# An antibody Fv against an archaeal thioredoxin

The site on this thiol reductase thioredoxin, from an Archaeoglobales archaeon, mixes opposite kinds of chemistry. A helix and the neighbouring strands present leucines and phenylalanines among glutamates and lysines, so a binder has to cover greasy surface while accommodating charges of both signs.

Target sequence: MIELNKENFDETISNGIVLVDFYSKQCGKCKLIEPILDDLSTKFNVKFAKLNVRENREIARRYGIIGLPVLILFENGKVLGKLKPKSDKEVKEFIESFLKS

Starting Fv: VH: QVQLQESGPGLVAPSQSLSITCTVSGFSLSSAVINWVRQPPGKGLEWLGMILPDDDTSYNSALKSRLSISKDNSKSQVFLKMNSLHTDDTARYYCARLKHGAMGYWGQGTTLTVSS VL: DIVLTQSPASLSASVGETVTITCRASGNAGTNLAWYQQKQGKSPQLLVYYVSNLMDGVPSRFSGSGSGTQYSLKINSLQPEDFGSYYCQHRDGLTLTFGGGTKLEIK

This is the structural model for those sequences.
């Protein structure tokens, strides 16, 4: 997964569909979900990325990130939806709501 | 197997409120996008709104002031509320699950008649 | 918001004919365009998503095409079970819009 920061976030989400994992190193659930997202990133033709909220507080505030982890699906820079992920099945169902494949 | 089923009051008087329940099975409501659609007798389809996994909602702008969509993930239920009913709200009401950016799974619908 | 205008509003055709139903968008609708079939007394069913992708179980005699403001659903070799109403639908972010529908009657 691509690591996002203030320099690449806006460009990365601006074209097509992008899934962003909002996480922190202090978040235990975030560590459990990351391997699931890495695996799914090889199975879907969608850009998977991650953003550390502690290092990018302005971006986290922009999208109202309150609890972690949060997945946000973007389409051409606009939010399509947010998910508090629990399993790979939930992440797949969420992505498939909007994707052709 | 994915299933959706609507239930509602059938007949309601004008100026009253509508409450319709969509009960789902075969998938997790906490990861799904559920839409409401209506169809007046002999007329076309009208999208009413949707509820997202995080309970955020989007509504048809023409009806937004009268609509409320909510859900209870533990009961696998989605709720449509519509206030200030008038006879033009007579229609068949559907819930549907989003897939591929479209409504891939539909309930059978429930009929609402608004009449004195 | 984008308005979808379907044409014709109704048509009659014989079994074995090829028909084309048109959906015109008031602005660029892109690839978020779908087609539904609704048989009388039944719920709508998704036929085509992302302009040209068929849902599983949809016969290959159906095809979708188009771009920009002009989209079409084509039914080759029309069958008796194909009669009913057809709707196009566009998604713009979290807003969905239907066309007015096309009623297809089999002669």
């Amino acid at each position: 997964m691509i690591e996002l920061n203030k320099e690449n976030f806006d460009e990365t989400i601006s074209n097509g569909i992008v899934l962003v994992d909002f996480y922190s190193k202090q978040c235990g659930k975030c560590k459990l979900i990351e391997p699931i997202l890495d695996d799914l990133s090889t199975k879907f033709n969608v850009k998977f990325a991650k953003l550390n909220v502690r290092e990018n507080r302005e971006i986290a505030r922009r999208y109202g990130i309150i609890g972690l982890p949060v997945l946000i699906l973007f389409e051409n820079g606009k939010v399509l939806g947010k998910l508090k992920p629990k399993s790979d099945k939930e992440v797949k169902e969420f992505i498939e709501s909007f994707l052709k494949s | 197997q994915v299933q959706l089923q609507e239930s509602g009051p059938g007949l309601v008087a004008p100026s009253q409120s509508l409450s319709i329940t969509c009960t789902v099975s075969g998938f997790s409501l906490s990861s799904a996008v559920i839409n409401w659609v209506r169809q007046p007798p002999g007329k076309g389809l009208e999208w009413l709104g949707m509820i997202l996994p995080d309970d955020d909602t989007s509504y048809n702008s023409a009806l937004k002031s009268r609509l409320s969509i909510s859900k209870d993930n533990s009961k696998s239920q989605v709720f449509l509320k519509m206030n200030s009913l008038h006879t033009d709200d007579t229609a068949r009401y559907y819930c549907a699950r989003l897939k591929h950016g479209a409504m891939g799974y539909w309930g059978q619908g429930t009929t609402l008649t608004v009449s004195s | 918001d984008i308005v979808l205008t379907q044409s014709p509003a109704s048509l009659s055709a014989s079994v074995g004919e090829t028909v084309t139903i048109t959906c015109r968008a008031s602005g660029n609708a892109g690839t978020n365009l779908a087609w539904y079939q609704q048989k009388q007394g039944k719920s709508p069913q998704l036929l085509v998503y992302y302009v040209s992708n068929l849902m599983d179980g949809v016969p290959s005699r159906f095809s979708g095409s188009g771009s920009g403001t002009q989209y079409s659903l084509k039914i080759n070799s029309l069958q008796p079970e194909d009669f009913g109403s057809y709707y196009c639908q566009h998604r713009d972010g979290l807003t969905l819009t239907f066309g007015g529908g096309t009623k297809l009657e089999i002669k």

All structures and binding effects here are inferred by computation, and none has been measured. Numbering runs sequentially along each chain, without an antibody numbering scheme. Binder residues are marked VH or VL, and unmarked residues belong to the target. Each mutant is built on, and compared with, the best design so far, called the working design.

## VH loops along the helix

VH Leu98Asp replaces a CDR-H3 leucine that rests against Ser97 and Phe98. The mutant shows a large loss of predicted affinity and is dropped. It cannot be placed reliably on the target, so its contacts are unknown. A carboxylate probably pays heavily for shedding water beside a phenyl ring, where leucine is at home.

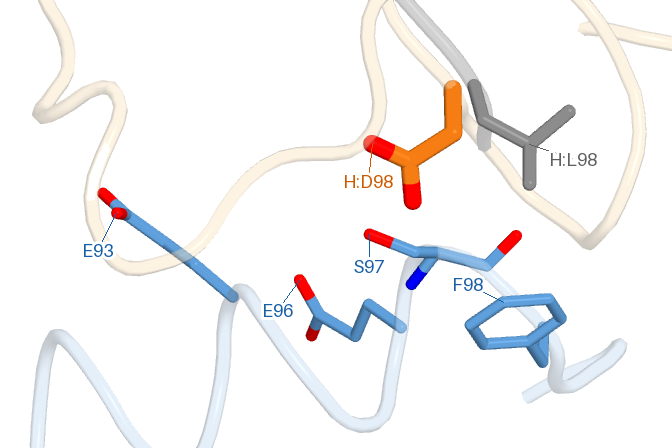
VH Leu98Asp overlaid on the earlier pose near Glu93, Glu96, Ser97 and Phe98, with the old side chain gray, the new one orange and target residues blue. Dashes in these pictures mark polar contacts in a single prediction; the text goes by what most predictions agree on, which may be fewer bonds.

VH Ala32Ser changes a CDR-H1 residue with no consistent target contact. This binder is a stronger predicted hit and becomes the working design. The serine only grazes Glu93 and Ser97, but VH Ser28 gains a backbone hydrogen bond to Glu93, and VH Ser31 forms a main-chain bond with Phe94. VH His100 loses its bond to the Lys100 backbone. The benefit may be indirect, with the small polar residue settling its loop against the helix.

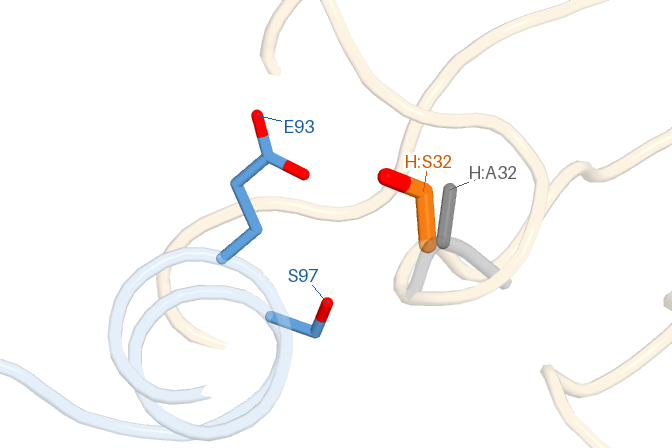
VH Ala32Ser with Glu93 and Ser97.

VH Ser28Asp removes a serine that hydrogen-bonds to Glu90 and has that backbone bond to Glu93. With this swap, predicted affinity falls, so the serine stays. The aspartate sits close to Glu90, and repulsion between the carboxylates probably disturbs the loop: the bonds from VH Ser30 to Glu90 and from VH Ser31 to Phe94 both disappear. A new salt bridge from VH Lys99 to Glu96 and the restored VH His100 bond to Lys100 do not compensate.

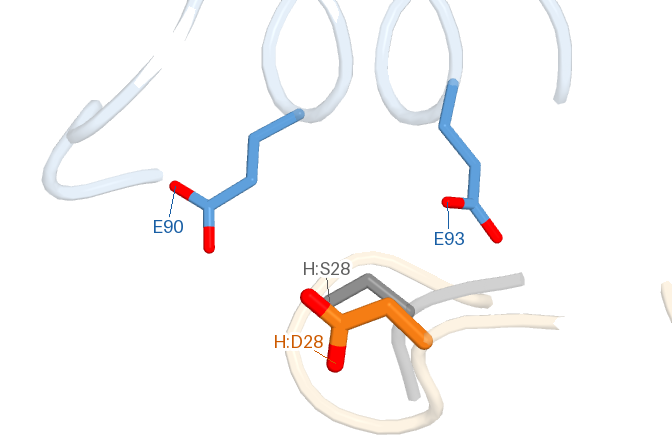
VH Ser28Asp with Glu90 and Glu93.

## VL loops at the strands and the helix end

VL Gly93Asp adds a side chain in CDR-L3, where glycine just brushes Glu75 and Leu80. The complex is predicted to be much weaker, and the swap is discarded. No dependable binding geometry emerges. An acid here would probably face both the like charge of Glu75 and the nonpolar surface of Leu80.

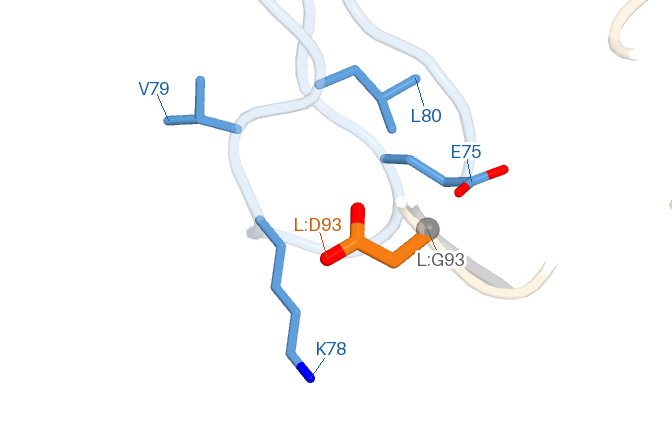
VL Gly93Asp overlaid on the earlier pose near Glu75, Lys78, Val79 and Leu80.

VL Gly93His replaces the same lightly touching glycine with an imidazole. Predicted affinity rises, and the mutant becomes the working design. The histidine hydrogen-bonds to Glu75 and the Val79 backbone and lies against Lys78 and Leu80, although VL Arg91 loses contact with Phe98. There is evidently room for a side chain, and a ring that can donate hydrogen bonds seems to suit neighbours that an acid does not.

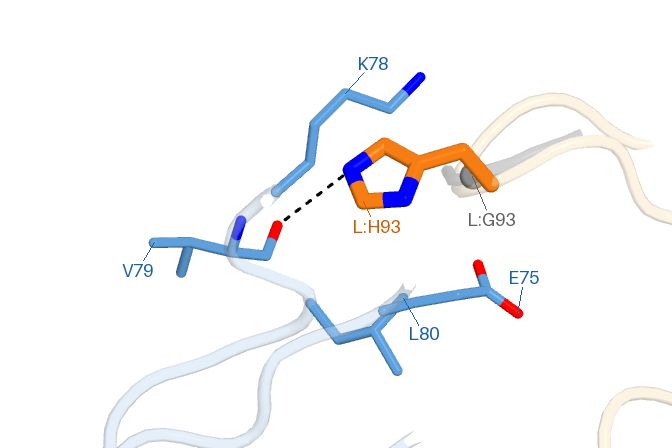
VL Gly93His with Glu75, Lys78, Val79 and Leu80.

VL Tyr50Arg replaces a CDR-L2 tyrosine that hydrogen-bonds to the Phe98 backbone and leans on Leu99 and Lys100. The mutant is a weaker predicted hit, so the tyrosine remains. Arginine finds no lasting contact, and its positive charge may be unwelcome near Lys100.

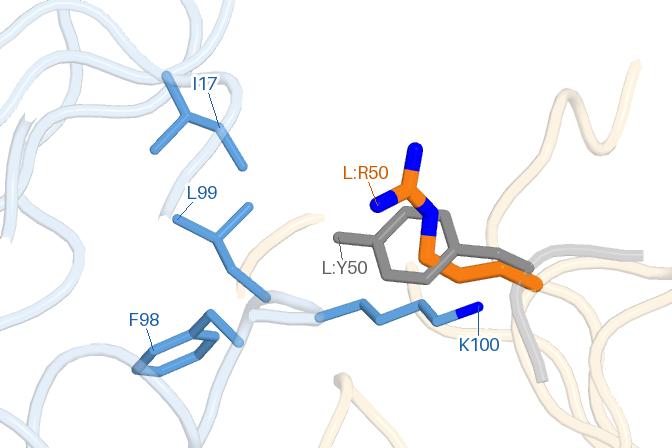
VL Tyr50Arg with Ile17, Phe98, Leu99 and Lys100.

The next mutant pairs VL Tyr50Arg with VH Leu52Tyr. It gives up the same tyrosine contacts and enlarges a CDR-H2 leucine that skims Leu80 and Phe98. Predicted affinity drops sharply, and neither swap is kept. The model finds no trustworthy placement. Since the arginine alone costs less, crowding by VH Tyr52 may add to the damage, but that swap is not tested separately.

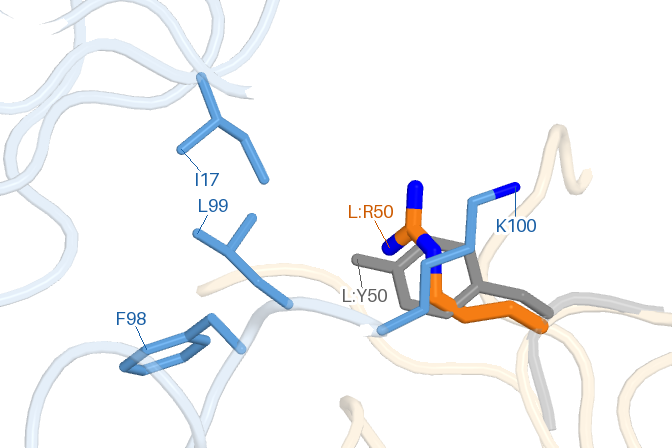
VL Tyr50Arg, from the double mutant, overlaid on the earlier pose near Ile17, Phe98, Leu99 and Lys100.

VL Tyr50Asn puts a small neutral amide in place of the ring that touches Phe98, Leu99 and Lys100. The modelled complex is about as tight as before, and the working design is unchanged. Asparagine, like arginine, makes no persistent contact. The tyrosine's contacts therefore seem dispensable, and arginine's penalty more likely comes from its charge or length.

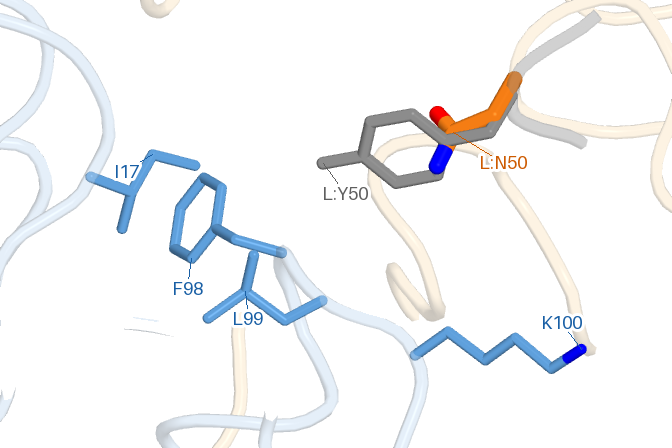
VL Tyr50Asn with Ile17, Phe98, Leu99 and Lys100.

## CDR-H3 and the surrounding loops

VH Arg97Gly strips a side chain from the base of CDR-H3, where it only glances off Glu93. The result is a large loss of predicted affinity, and the arginine is retained. The Fv adopts a different pose, with the glycine making no stable target contact. So faint an original contact hardly explains this. Arginine may support the loop's shape, which flexible glycine would loosen.

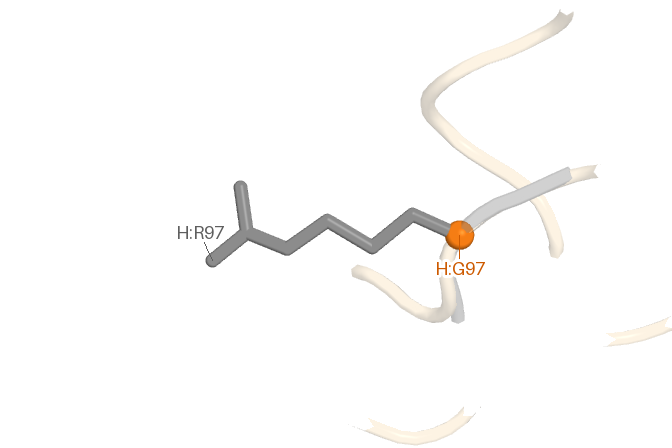
VH Arg97Gly, with the old binder overlaid on the new pose and no target residue near enough to draw.

VH His100Arg changes a residue that makes main-chain hydrogen bonds with Glu96 and Ser97, bonds to the Leu99 backbone and rests on Lys100. This binder is a weaker predicted hit and is set aside. Arginine keeps the main-chain bonds and lies along Leu99 and Lys100, but the bond to Leu99 goes, as does the contact of VL Tyr50 with that residue. A flexible cation beside Lys100 is plausibly a poorer fit than a ring.

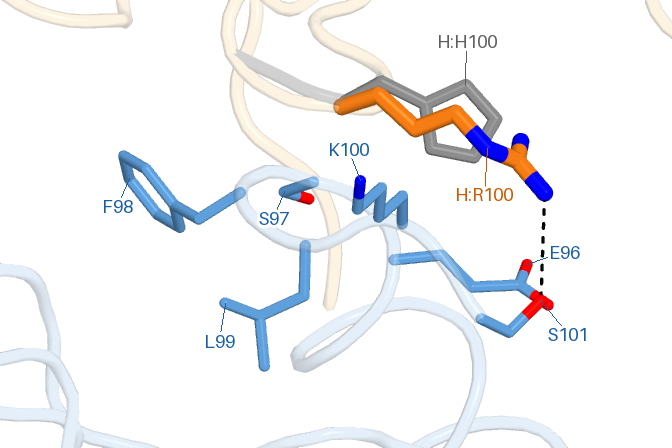
VH His100Arg with the target stretch from Glu96 to Ser101.

VH Ser30His and VL Arg91His together replace a hydrogen-bond partner of Glu90 and a salt-bridge partner of Glu75. With both in place, predicted affinity falls steeply, and the pair is rejected. No reliable complex is modelled. Disturbing partners of two separate glutamates is a likely cause, though the blame cannot be divided between the swaps.

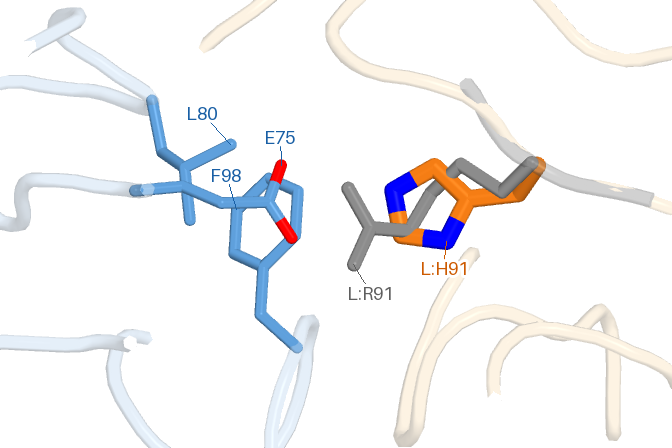
VL Arg91His, from the double mutant, overlaid on the earlier pose near Glu75, Leu80 and Phe98.

VH Leu52Arg and VL Leu94Met alter two leucines at Leu80 and Phe98, the first touching them lightly and the second sitting against both. The complex is predicted to be far weaker, so both leucines stay. Its geometry is too uncertain to yield contacts. Both mutants with a larger residue at VH 52 fare badly, which suggests limited room, but each carries a second swap.

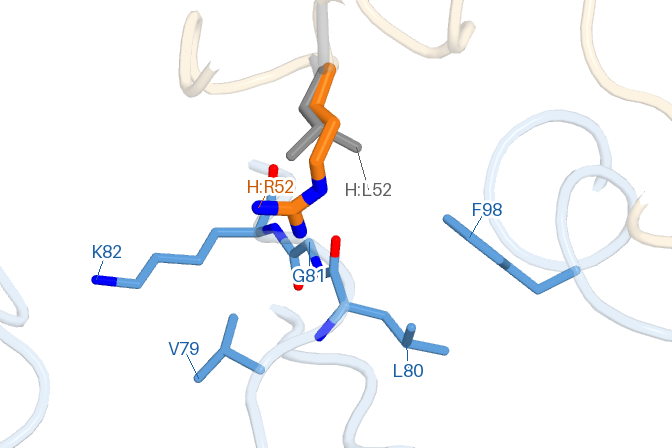
VH Leu52Arg, from the double mutant, overlaid on the earlier pose near Val79, Leu80, Gly81, Lys82 and Phe98.

VH Lys99Leu comes with VH His100Tyr. The lysine makes marginal contact with Glu96 and Ser97, while the histidine bonds to the backbone of Glu96, Ser97 and Leu99 and touches Lys100. This mutant gains predicted affinity and becomes the working design. The leucine settles against Glu96, and the tyrosine keeps the main-chain bonds to Glu96 and Ser97 while covering Leu99 and Lys100, though without the bond to Leu99. VL Arg91 regains Phe98, and VL Tyr50 loses Leu99 and Lys100. Better nonpolar contact at the helix end may explain the gain, but neither swap can be credited alone.

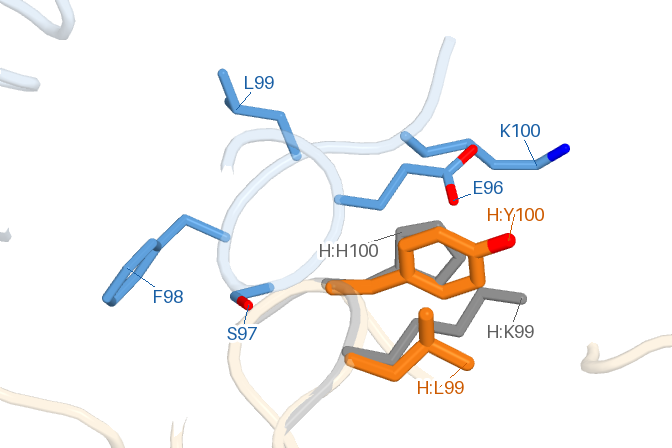
VH Lys99Leu and VH His100Tyr with Glu96, Ser97, Phe98, Leu99 and Lys100.

## VL contacts at Lys100 and Leu80

VL Tyr49Glu replaces a framework tyrosine lying against Lys100. The mutant is a comparable hit by prediction and is not adopted. Glutamate scarcely reaches the lysine and forms no salt bridge, while VL Tyr50 and VL Arg91 both lose their contacts with Phe98. Any attraction to Lys100 may be weak or offset by those losses.

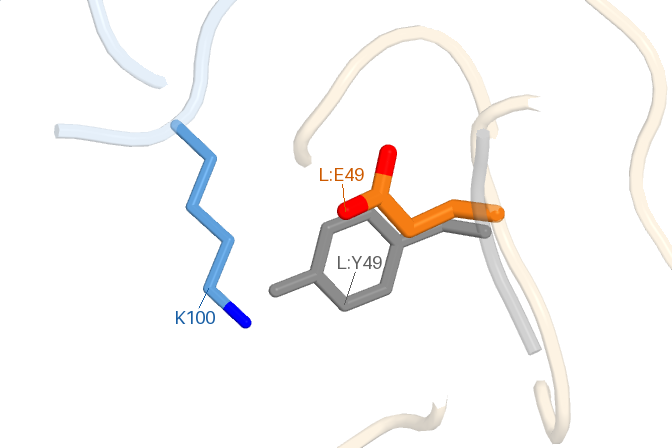
VL Tyr49Glu with Lys100.

VL Leu94Val shortens the leucine that contacts Leu80 and Phe98. Predicted affinity holds, and the working design keeps leucine. Valine retains only a faint touch on Leu80, so full coverage from this position appears unnecessary.

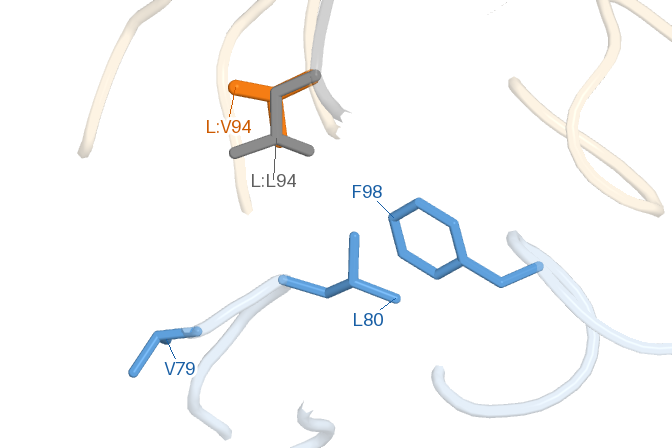
VL Leu94Val with Val79, Leu80 and Phe98.

## The resulting interface

The best design carries VH Ala32Ser, VH Lys99Leu, VH His100Tyr and VL Gly93His. It is predicted to bind far better than the starting Fv, and its interface is modelled with confidence.

Final Fv: VH: QVQLQESGPGLVAPSQSLSITCTVSGFSLSSSVINWVRQPPGKGLEWLGMILPDDDTSYNSALKSRLSISKDNSKSQVFLKMNSLHTDDTARYYCARLLYGAMGYWGQGTTLTVSS VL: DIVLTQSPASLSASVGETVTITCRASGNAGTNLAWYQQKQGKSPQLLVYYVSNLMDGVPSRFSGSGSGTQYSLKINSLQPEDFGSYYCQHRDHLTLTFGGGTKLEIK

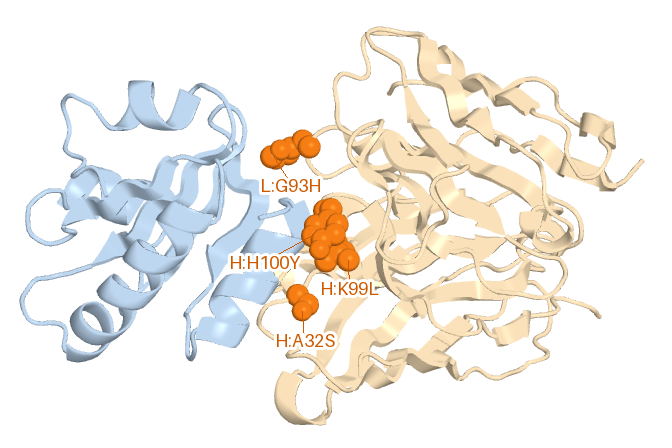
The whole final complex, with the target pale blue, the binder pale orange and side chains that differ from the start as orange spheres.

Along the helix, the predictions favor small, neutral hydrogen-bonding residues in CDR-H1: serines at VH 28, 30 and 31 facing Glu90 and Glu93, with another at VH 32. They favor leucine at VH 98 against Phe98 and arginine at VH 97, probably for loop support. At the helix end they prefer VH Leu99 and VH Tyr100 as a pair, with CDR-H3 bonded to the target's main chain.

On the strands, the favored arrangement has VL His93 bonding to Glu75 and Val79, beside the salt bridge from VL Arg91. VL 49, 50 and 94 each tolerate a smaller residue with little predicted change.

The predictions argue against acids at VH 28, VH 98 and VL 93, against arginine near Lys100 at VH 100 or VL 50, and against glycine at VH 97. Less certainly, they also discourage extra bulk at VH 52.